# Substitutions in an antibody Fv modelled against a molybdopterin synthase sulfur carrier subunit

The target was the sulfur carrier subunit of molybdopterin synthase from Chlorobiales, a small protein that supplies sulfur for molybdenum cofactor synthesis. The site spanned several strands and adjoining loops, with both hydrophobic and charged side chains.

Target sequence: MVKVTVKFFAVGRDITGSDELMLELPEGTTAGEVLIQVKQRYPAFEKVAALLVAVNLDYADTATVLYDGDELAVIPPVSGG

Starting Fv: VH: EVKLVESGGGLVKPGGSLKLSCAASGFNLLYYRMSWVRQTPEKRLEWVATILVDVLYMYSLDSVKGRFTFFRDNARNTLYLQMSSLRSEDTAMYFCSRGDTGTGFLYWGQGTLVTVSS VL: DVLMTQTPLSLPVGLGDQASISCRSSQSLVDRRGIRKLEWYLQKPGQSPKLLIYKASNRASGVPDRFSGSGSGTDFTLKISRVEAEDLGVYYCFQRHTKSSTFGGGTKLEIK

Co-folded model of the target and the binder:
């Protein structure tokens, strides 16, 4: 299991009610799989236009594998927010 | 063409305030990791802050926390640095920079000089 | 903070010579993905710094292949295989491994 901090901004904070969420995930979990889990927990994200992800302050694609201690930022469109 | 232009530097007394601007052209600064880096008179480089999404997803040098405030104007595509409680150790050439994925500081402006002297 | 120590502080060279600059960090710069979070910058006189190398060994766009970066863990090296006049200036290493990112003190490359 790996521990990943998921960070929320703008409309993402409004949806989740929080700045962040700590997840314990199986080894090999990708950023895209975490987005799926987040959207399942908070269905309001389905109404948000394309979300971007960043891992440890670098923009990343959804295939990026997450490791213990990683910080995953879920970034909504800012001009749309 | 990616271009960054810093402005707002000048001479200020200790304890004073100054507002720096970083005007971006050729890209939307909102979608890029932006940073401030300063160079002291001794030619040492010092990272000051990195901003990824908005001011709530950023990190800064501990010695400037509480004194430097970072914000942006999306309509003007401009990043700002509001400095207050300035100290002589803040004297430097201030650069803004855009980082792409995997790099720290890929594009740099020409810098703006801040001098804090009594 | 991660301490970055560059050696030498000044490196006089002849044109066409090989140059080698060392950067040592107070802790490993290798992340859990095996990525070496070490960069090299050159600042030519009167100019802004310019990225040369990222991820310890990847040349930035437009950087000649006479520049090469190597190393891992806490020890990193920048080599210039044949120094040209345009290579003169101050070289800085930089770590992005920690949130409080830090530069080395610089190495001035100058003509003998």
């Amino acid at each position: 299991m790996v521990k990943v901090t998921v960070k929320f901004f703008a409309v993402g904070r409004d949806i989740t009610g929080s700045d962040e969420l700590m997840l314990e995930l199986p080894e090999g979990t990708t950023a895209g799989e975490v987005l799926i889990q987040v959207k399942q927990r908070y269905p309001a994200f389905e109404k948000v236009a394309a979300l971007l992800v960043a891992v440890n302050l670098d923009y990343a694609d959804t295939a990026t594998v997450l490791y213990d201690g990683d910080e995953l930022a879920v970034i909504p469109p800012v001009s749309g927010g | 063409e990616v271009k960054l232009v810093e402005s707002g530097g000048g001479l200020v007394k200790p304890g004073g305030s100054l507002k720096l601007s970083c005007a971006a052209s050729g890209f939307n600064l909102l979608y890029y990791r932006m940073s401030w880096v300063r160079q002291t008179p001794e030619k040492r480089l010092e990272w000051v802050a990195t901003i990824l999404v908005d001011v709530l997803y950023m990190y800064s040098l501990d010695s400037v926390k509480g004194r430097f405030t970072f914000f942006r104007d999306n309509a003007r595509n401009t990043l700002y640095l509001q400095m207050s409680s300035l100290r002589s150790e803040d004297t430097a050439m201030y650069f803004c920079s855009r980082g792409d994925t995997g790099t720290g500081f890929l594009y740099w402006g020409q810098g703006t000089l801040v001098t804090v002297s009594s | 903070d991660v301490l970055m120590t560059q050696t030498p502080l000044s490196l006089p060279v002849g044109l066409g010579d090989q140059a080698s600059i060392s950067c040592r960090s107070s802790q490993s710069l290798v992340d859990r993905r095996g990525i070496r979070k070490l960069e090299w910058y050159l600042q030519k006189p009167g100019q802004s710094p310019k990225l040369l190398i990222y991820k310890a060994s990847n040349r930035a766009s437009g950087v000649p292949d006479r520049f090469s970066g190597s190393g891992s863990g806490t020890d990193f090296t920048l080599k210039i295989s044949r120094v040209e006049a345009e290579d003169l200036g101050v070289y800085y290493c930089f770590q992005r491994h920690t949130k409080s990112s830090t530069f080395g003190g610089g190495t001035k490359l100058e003509i003998k």

All structures and outcomes described here were predicted by computation, and none was measured experimentally. Residues were numbered sequentially along each chain, not by an antibody convention. Each mutant was built on and compared with the baseline, the best design up to that point.

## 1. Heavy-chain 31 and 59, light-chain 32

The first mutant changed heavy-chain tyrosine 31 to glycine, heavy-chain tyrosine 59 to glutamine and light-chain arginine 32 to glycine. Tyr31 had grazed target Tyr59, while heavy-chain Tyr59 had rested on target Leu57 and hydrogen-bonded to Glu71. Arg32 had lain against target Tyr67 and bonded to the Asp68 backbone.

The predicted interaction benefited greatly, and this mutant became the baseline. Gln59 kept only the Leu57 contact, both glycines made marginal contact, and heavy-chain Asp54 gained a hydrogen bond to target Tyr59. Shedding bulk may have let the loops settle better, but no single substitution could be credited.

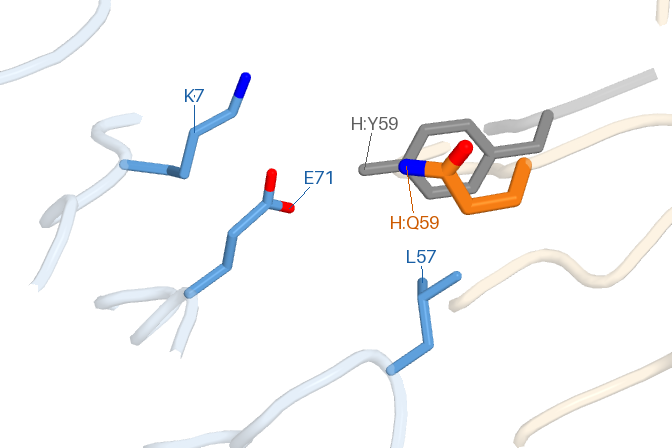
Heavy-chain tyrosine 59 to glutamine, with the old side chain in gray, the new one in orange and target Lys7, Leu57 and Glu71 in blue. The close-ups each come from a single predicted structure, whose polar contacts are dashed; the text goes by what most predictions agree on, which may be fewer bonds.

## 2. Heavy-chain 59, light-chain 96

Heavy-chain glutamine 59 to glycine was paired with light-chain arginine 96 to glutamate. Gln59 had contacted target Leu57, and Arg96 had formed a salt bridge with target Asp58.

Predicted affinity decreased relative to the baseline, which was retained. Gly59 scarcely reached Leu57, Glu96 made no stable contact, and heavy-chain Arg33 still touched Asp58 but lost its salt bridge. Placing an acid near Asp58 was a plausible cause, as was the lost packing.

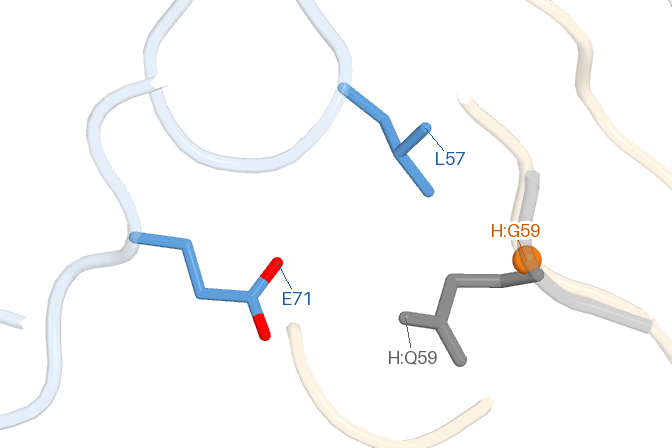
Heavy-chain glutamine 59 to glycine, with target Leu57 and Glu71.

## 3. Heavy-chain 54 and 57, light-chain 32

This mutant combined heavy-chain aspartate 54 to methionine, heavy-chain tyrosine 57 to isoleucine and light-chain glycine 32 to leucine. Asp54 had bonded to target Tyr59 and touched Ile75 and Val78. Tyr57 had covered target Lys7, Phe9, Leu57 and Ala73 and bonded to Glu71, whereas Gly32 had only brushed target Tyr67.

The mutant was predicted to be a much weaker binder and was discarded. Met54 kept the packing without the hydrogen bond, and Leu32 engaged Tyr67, but Ile57 made no lasting contact. The loss of the broad aromatic ring probably mattered most.

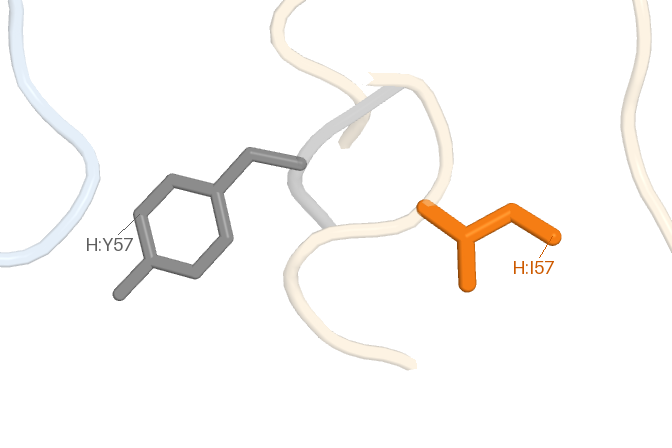
Heavy-chain tyrosine 57 to isoleucine, with the old binder laid onto the new pose and no target residue near enough to draw.

## 4. Light-chain 33

The sole substitution was light-chain arginine 33 to valine. The arginine had bonded to the backbone of target Val65, lain against Tyr67 and formed a salt bridge with Asp70.

The modelled interaction benefited, and the mutant became the baseline. The pose shifted, bringing Val33 against target Thr64. Heavy-chain Thr50 reached target Leu57, and heavy-chain Tyr57 added contact with Ala54 and a bond to the Leu57 backbone, although heavy-chain Asp54 lost its hydrogen bond. The arginine may have held the Fv in a pose that suited the heavy chain less well.

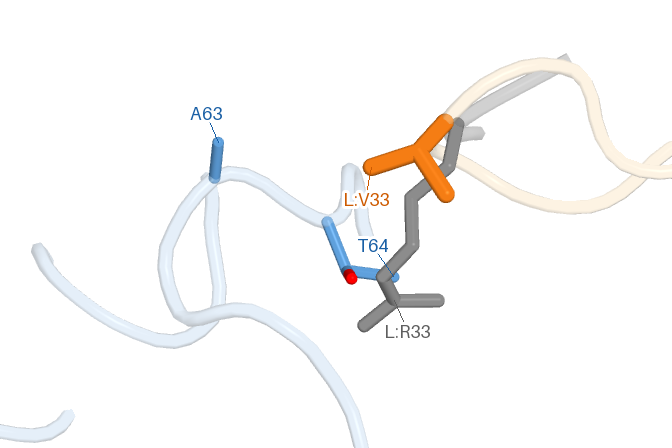
Light-chain arginine 33 to valine, with target Ala63 and Thr64 and the old binder laid onto the new pose.

## 5. Heavy-chain 52 and 57, light-chain 31

Heavy-chain leucine 52 to glutamate and tyrosine 57 to phenylalanine accompanied light-chain aspartate 31 to glutamine. Leu52 had rested on target Leu57 and Tyr59. Tyr57 had covered the patch around target Phe9, bonding to Glu71 and the Leu57 backbone, and Asp31 had made a backbone hydrogen bond to target Tyr67.

Predicted affinity fell far below that of the baseline, which stood. The complex could not be modelled reliably, so new contacts were unknown. A charge at a hydrophobic contact and removal of the tyrosine hydroxyl were both possible causes.

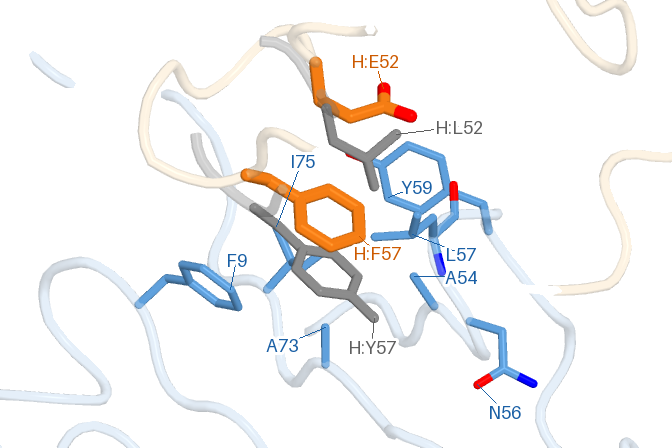
Heavy-chain tyrosine 57 to phenylalanine and leucine 52 to glutamate, with target residues including Phe9, Leu57 and Tyr59.

## 6. Heavy-chain 56 and 59, light-chain 32

The substitutions were heavy-chain leucine 56 to glycine, heavy-chain glutamine 59 to tyrosine and light-chain glycine 32 to lysine. Leu56 had skimmed target Phe9. In this baseline, Gln59 had touched target Leu57 and bonded to Glu71, and Gly32 had shared a backbone-to-backbone hydrogen bond with target Val65.

The mutant was expected to bind much more weakly and was dropped. In a shifted pose, Gly56 lost contact, the new tyrosine hardly reached Leu57, and Lys32 lay on Tyr67. Heavy-chain Tyr57 lost target Ala54 and its Leu57 backbone bond, and new contacts from heavy-chain Arg33 and light-chain Val33 did not compensate. The larger side chains may have displaced the Fv.

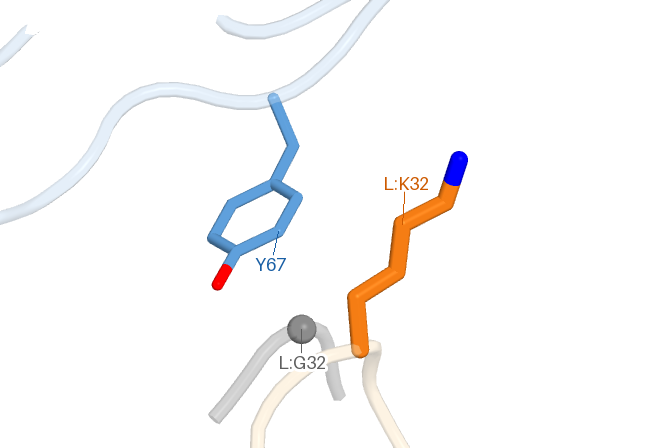
Light-chain glycine 32 to lysine, with target Tyr67 and the old binder laid onto the new pose.

## 7. Heavy-chain 59

This mutant carried only heavy-chain glutamine 59 to phenylalanine. The glutamine had contacted target Leu57 and hydrogen-bonded to Glu71.

The predicted interaction suffered severely, leaving the baseline unchanged. Phe59 touched Leu57 but could not bond to Glu71. The pose shifted, restoring the bond from heavy-chain Asp54 to target Tyr59, while heavy-chain Tyr57 lost the same contacts as in mutant 6 and light-chain Gly32 released target Val65. An aromatic ring probably fitted here less well than the slimmer, polar glutamine.

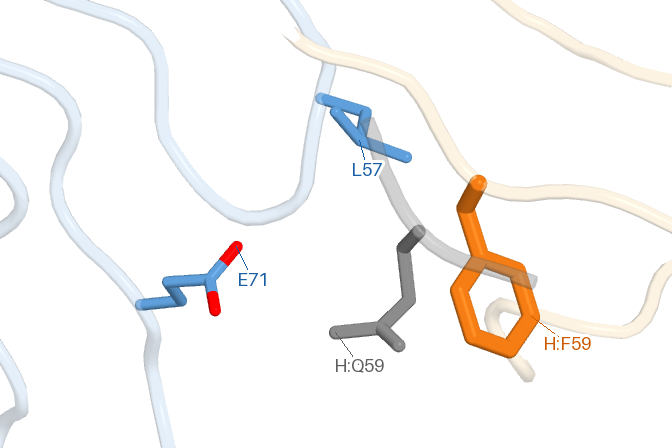
Heavy-chain glutamine 59 to phenylalanine, with target Leu57 and Glu71.

## 8. Heavy-chain 55 and 57, light-chain 37

Heavy-chain valine 55 to isoleucine and tyrosine 57 to phenylalanine were combined with light-chain lysine 37 to threonine. Val55 had contacted target Phe9 and Ile75, Tyr57 had made its ring contacts and hydrogen bonds, and Lys37 had formed a salt bridge with target Asp58.

Computed affinity dropped sharply, and the baseline was kept. No dependable pose emerged. Removing both the hydroxyl and a charged partner of Asp58 may have cost too much polar anchoring, though the substitutions could not be separated.

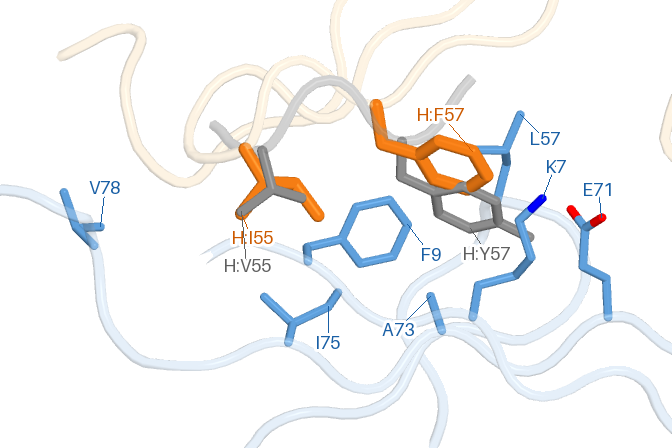
Heavy-chain tyrosine 57 to phenylalanine and valine 55 to isoleucine, with target residues including Phe9, Glu71 and Ile75.

## 9. Heavy-chain 54, light-chain 30 and 32

Heavy-chain aspartate 54 to leucine was joined by light-chain valine 30 to isoleucine and glycine 32 to phenylalanine. Asp54 had touched target Val78, Val30 had grazed target Tyr67, and Gly32 had bonded to the target Val65 backbone.

This was probably a weaker binder by prediction, and it was not kept. Leu54 stayed on Val78, Ile30 made no stable contact, and Phe32 lay against Val65 and Tyr67, its backbone now bonding to Tyr67. Light-chain Asp31 gained contact with Tyr67, while light-chain His97 lost it and Val33 left target Thr64. The ring seemed to trade existing contacts for new ones.

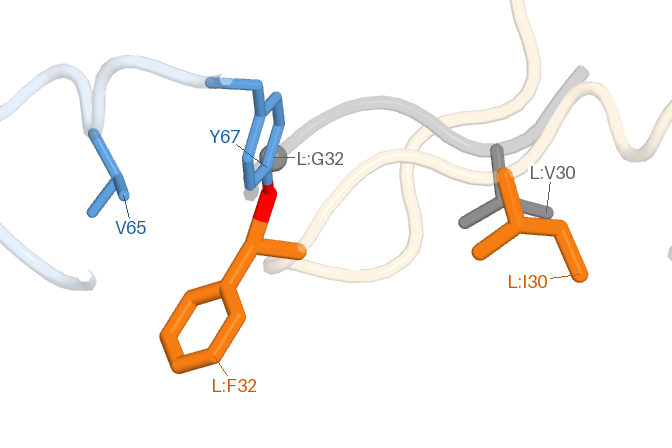
Light-chain glycine 32 to phenylalanine and valine 30 to isoleucine, with target Val65 and Tyr67 and the old binder laid onto the new pose.

## 10. Light-chain 97

The single substitution was light-chain histidine 97 to leucine. The histidine had lain against target Tyr67 and bonded through its backbone to target Asn56.

The predicted interaction was essentially unaffected, so the baseline remained. Leu97 kept the Asn56 bond, which needed no particular side chain, but lost Tyr67. New backbone bonds from light-chain Val30 and Gly32 to Tyr67 may have offset that loss.

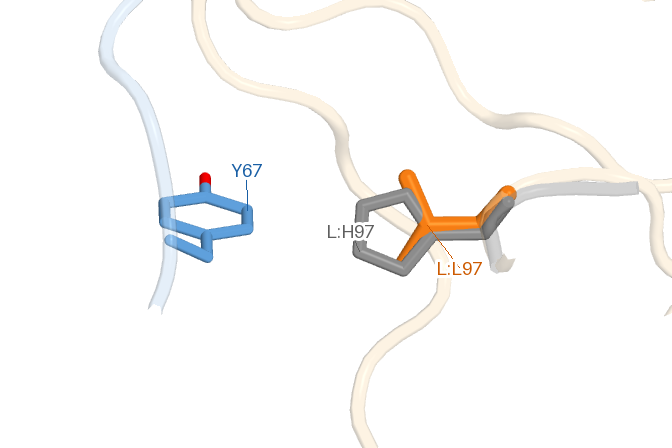
Light-chain histidine 97 to leucine, with target Tyr67.

## 11. Heavy-chain 57 and 106

Heavy-chain tyrosine 57 to serine was paired with heavy-chain leucine 106 to serine. Tyr57 had spanned target Lys7, Phe9, Ala54, Leu57 and Ala73 and bonded to Glu71 and the Leu57 backbone. Leu106 had made no consistent target contact.

Predicted affinity was greatly reduced, and the mutant was set aside. Its placement on the target was uncertain. Serine offered a hydroxyl but presumably lacked the reach and surface of tyrosine, although an indirect effect of Ser106 remained possible.

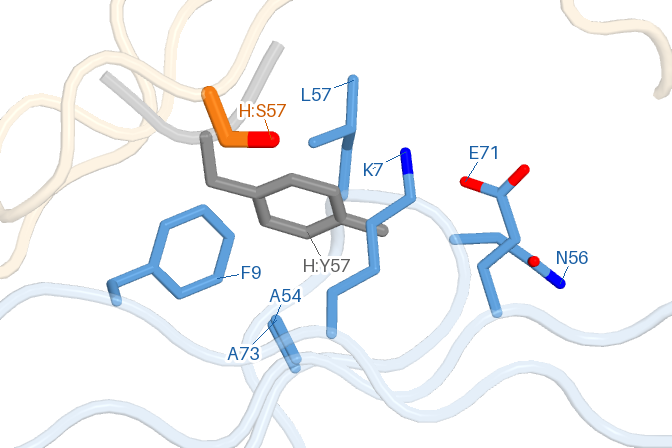
Heavy-chain tyrosine 57 to serine, with target residues including Lys7, Phe9, Leu57 and Glu71.

## 12. Heavy-chain 52 and 57, light-chain 32

This mutant changed heavy-chain leucine 52 to arginine, heavy-chain tyrosine 57 to arginine and light-chain glycine 32 to tryptophan. Leu52 and Tyr57 had both contacted target Leu57 and its hydrophobic neighbors, and Gly32 had bonded to the target Val65 backbone.

The mutant was modelled as a far weaker binder and was not carried forward. No trustworthy pose was obtained. The arginines probably suited this largely nonpolar surface poorly, and tryptophan may have crowded the light-chain loop.

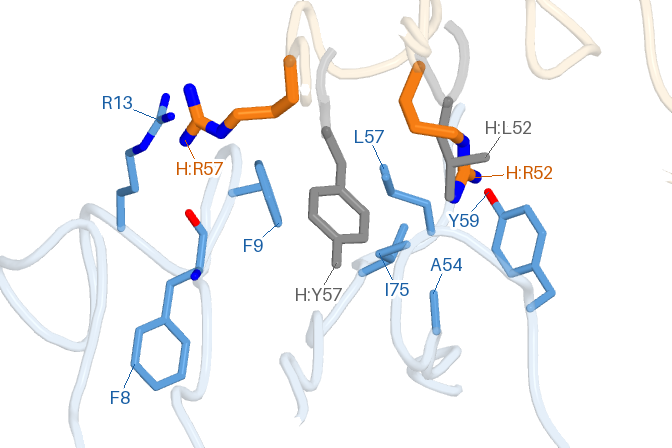
Heavy-chain tyrosine 57 to arginine and leucine 52 to arginine, laid onto the earlier design's pose, with target residues including Phe9, Leu57 and Tyr59.

## 13. Heavy-chain 55 and 105

Heavy-chain valine 55 to isoleucine was combined with heavy-chain phenylalanine 105 to methionine. Val55 had touched target Phe9 and Ile75, while Phe105 had no stable target contact.

The computed interaction benefited, and this mutant became the baseline. Ile55 kept both contacts and also reached target Val78, whereas Met105 stayed off the target. Fuller coverage of the hydrophobic patch was the likelier explanation, though it was not isolated. The result also suggested that the loss in mutant 8 arose from its other substitutions.

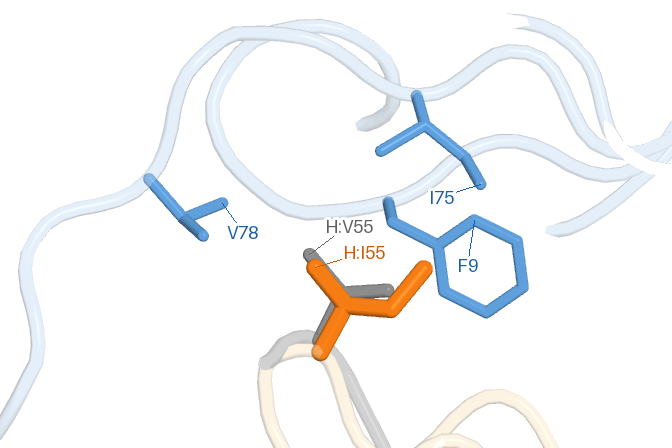
Heavy-chain valine 55 to isoleucine, with target Phe9, Ile75 and Val78.

## 14. Heavy-chain 57, light-chain 31

Heavy-chain tyrosine 57 to phenylalanine accompanied light-chain aspartate 31 to tryptophan. Tyr57 had covered its usual patch and bonded to target Glu71 and the Leu57 backbone. Asp31 had only skimmed target Tyr67.

Predicted affinity decreased steeply, and the baseline stood. In a shifted pose, Phe57 retained only target Lys7, Phe9 and Leu57, while Trp31 lay against Tyr67 and Asp70. Heavy-chain Gln59 and light-chain Gly32 lost their hydrogen bonds, and light-chain Val33 left target Thr64. The tyrosine hydroxyl may have fixed the ring in place, although tryptophan could also have moved the Fv.

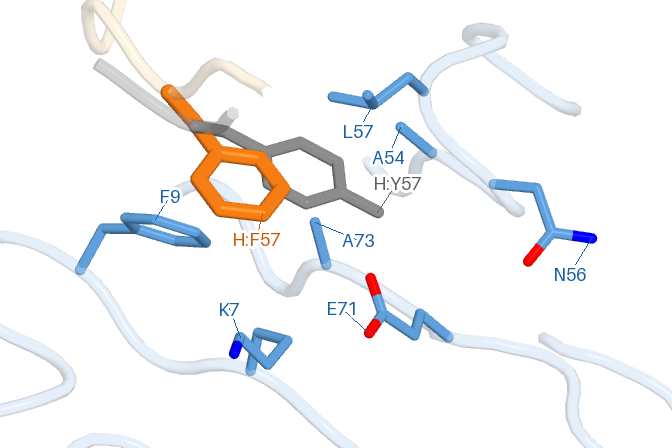
Heavy-chain tyrosine 57 to phenylalanine, with target residues including Lys7, Phe9, Leu57 and Glu71.

## 15. Heavy-chain 55

The only substitution was heavy-chain isoleucine 55 to leucine. The isoleucine had rested on target Phe9, Ile75 and Val78.

With leucine, the Fv was predicted to be a weaker binder, so isoleucine was retained. Leu55 touched the same residues, but heavy-chain Tyr57 lost target Ala54 and light-chain Arg96 lost its salt bridge with target Asp58. Branching close to the backbone, shared by valine and isoleucine, may have seated the loop better.

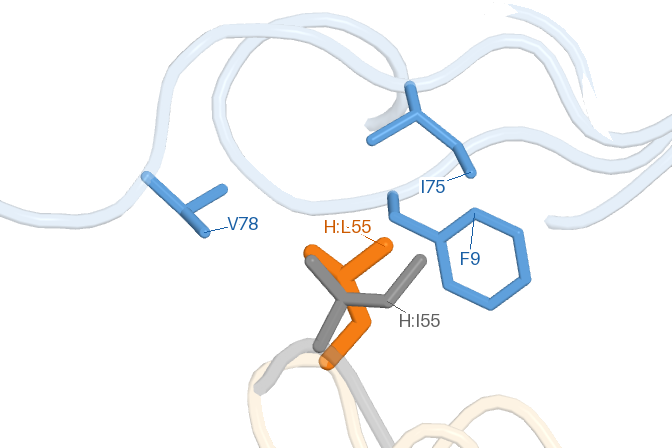
Heavy-chain isoleucine 55 to leucine, with target Phe9, Ile75 and Val78.

## 16. Heavy-chain 52 and 57, light-chain 96

Heavy-chain leucine 52 to lysine and tyrosine 57 to threonine were combined with light-chain arginine 96 to lysine. Leu52 had contacted target Leu57 and Tyr59, Tyr57 had extended from target Phe9 to Glu71, and Arg96 had paired with target Asp58.

The predicted interaction suffered heavily, and the baseline was unchanged. The bound arrangement could not be established. Since Lys96 preserved the positive charge, the lost ring and the new charge at position 52 were the likelier causes.

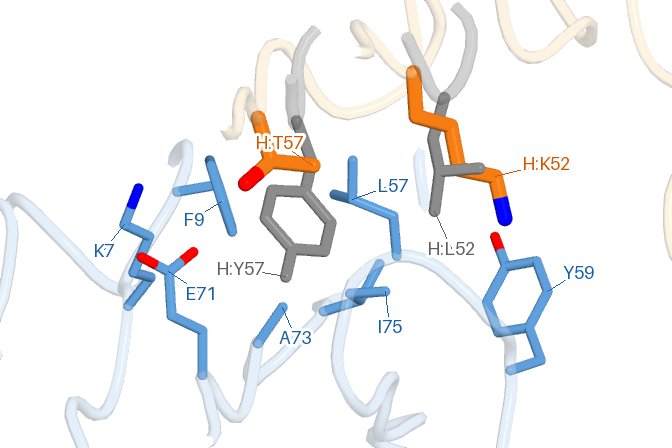
Heavy-chain tyrosine 57 to threonine and leucine 52 to lysine, with target residues including Phe9, Leu57, Tyr59 and Glu71.

## 17. Light-chain 33

This mutant changed light-chain valine 33 to glycine. The valine had contacted target Ala63 and Thr64.

Predicted affinity roughly matched that of the baseline, which was kept. The pose shifted, and Gly33 just grazed target Tyr67. Heavy-chain Leu52 reached target Asp58 and heavy-chain Asp54 bonded to target Tyr59, while heavy-chain Thr50 left target Leu57 and the hydrogen bonds of heavy-chain Gln59 and light-chain Gly32 were lost. The gain in mutant 4 thus probably owed more to removing arginine than to adding valine.

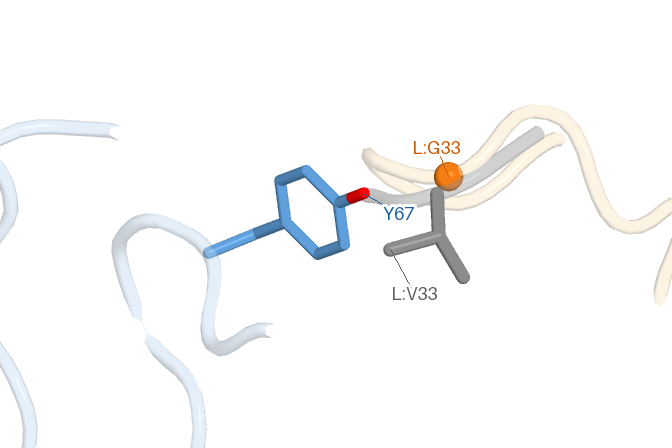
Light-chain valine 33 to glycine, with target Tyr67 and the old binder laid onto the new pose.

## Final design and preferences of the target

Mutant 13 was the best design overall, with a confidently modelled interface and predicted binding far better than at the start. It carried heavy-chain Gly31, Ile55, Gln59 and Met105 and light-chain Gly32 and Val33.

Final Fv: VH: EVKLVESGGGLVKPGGSLKLSCAASGFNLLGYRMSWVRQTPEKRLEWVATILVDILYMQSLDSVKGRFTFFRDNARNTLYLQMSSLRSEDTAMYFCSRGDTGTGMLYWGQGTLVTVSS VL: DVLMTQTPLSLPVGLGDQASISCRSSQSLVDGVGIRKLEWYLQKPGQSPKLLIYKASNRASGVPDRFSGSGSGTDFTLKISRVEAEDLGVYYCFQRHTKSSTFGGGTKLEIK

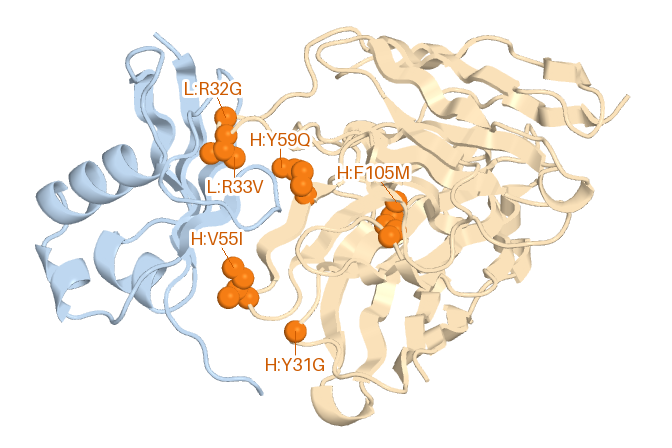
The final complex, with the target in pale blue, the binder in pale orange and side chains differing from the start as orange spheres.

The predictions favored an interface built on the second heavy-chain binding loop. Heavy-chain position 57 called for tyrosine, with its ring on the patch around target Phe9 and Leu57 and hydrogen bonds to Glu71 and the Leu57 backbone. Every mutant replacing it fared far worse, although none did so in isolation. On the same chain, the models preferred isoleucine at 55 against target Phe9, Ile75 and Val78, and glutamine rather than an aromatic residue at 59. Leucine at 52 suited target Leu57 and Tyr59, and charges there appeared only in much poorer mutants that also lacked the tyrosine.

Around target Asp58, the favored design kept positive charges from heavy-chain Arg33 and light-chain Lys37 and Arg96. Beside target residues 63 to 67, it kept small light-chain residues, with glycine at 32 and valine at 33, where glycine did about as well. Light-chain position 97 tolerated histidine or leucine. The predictions argued against acid near target Asp58, charge on the hydrophobic patch and bulk at light-chain 32 and 33, even where a larger side chain made contacts of its own.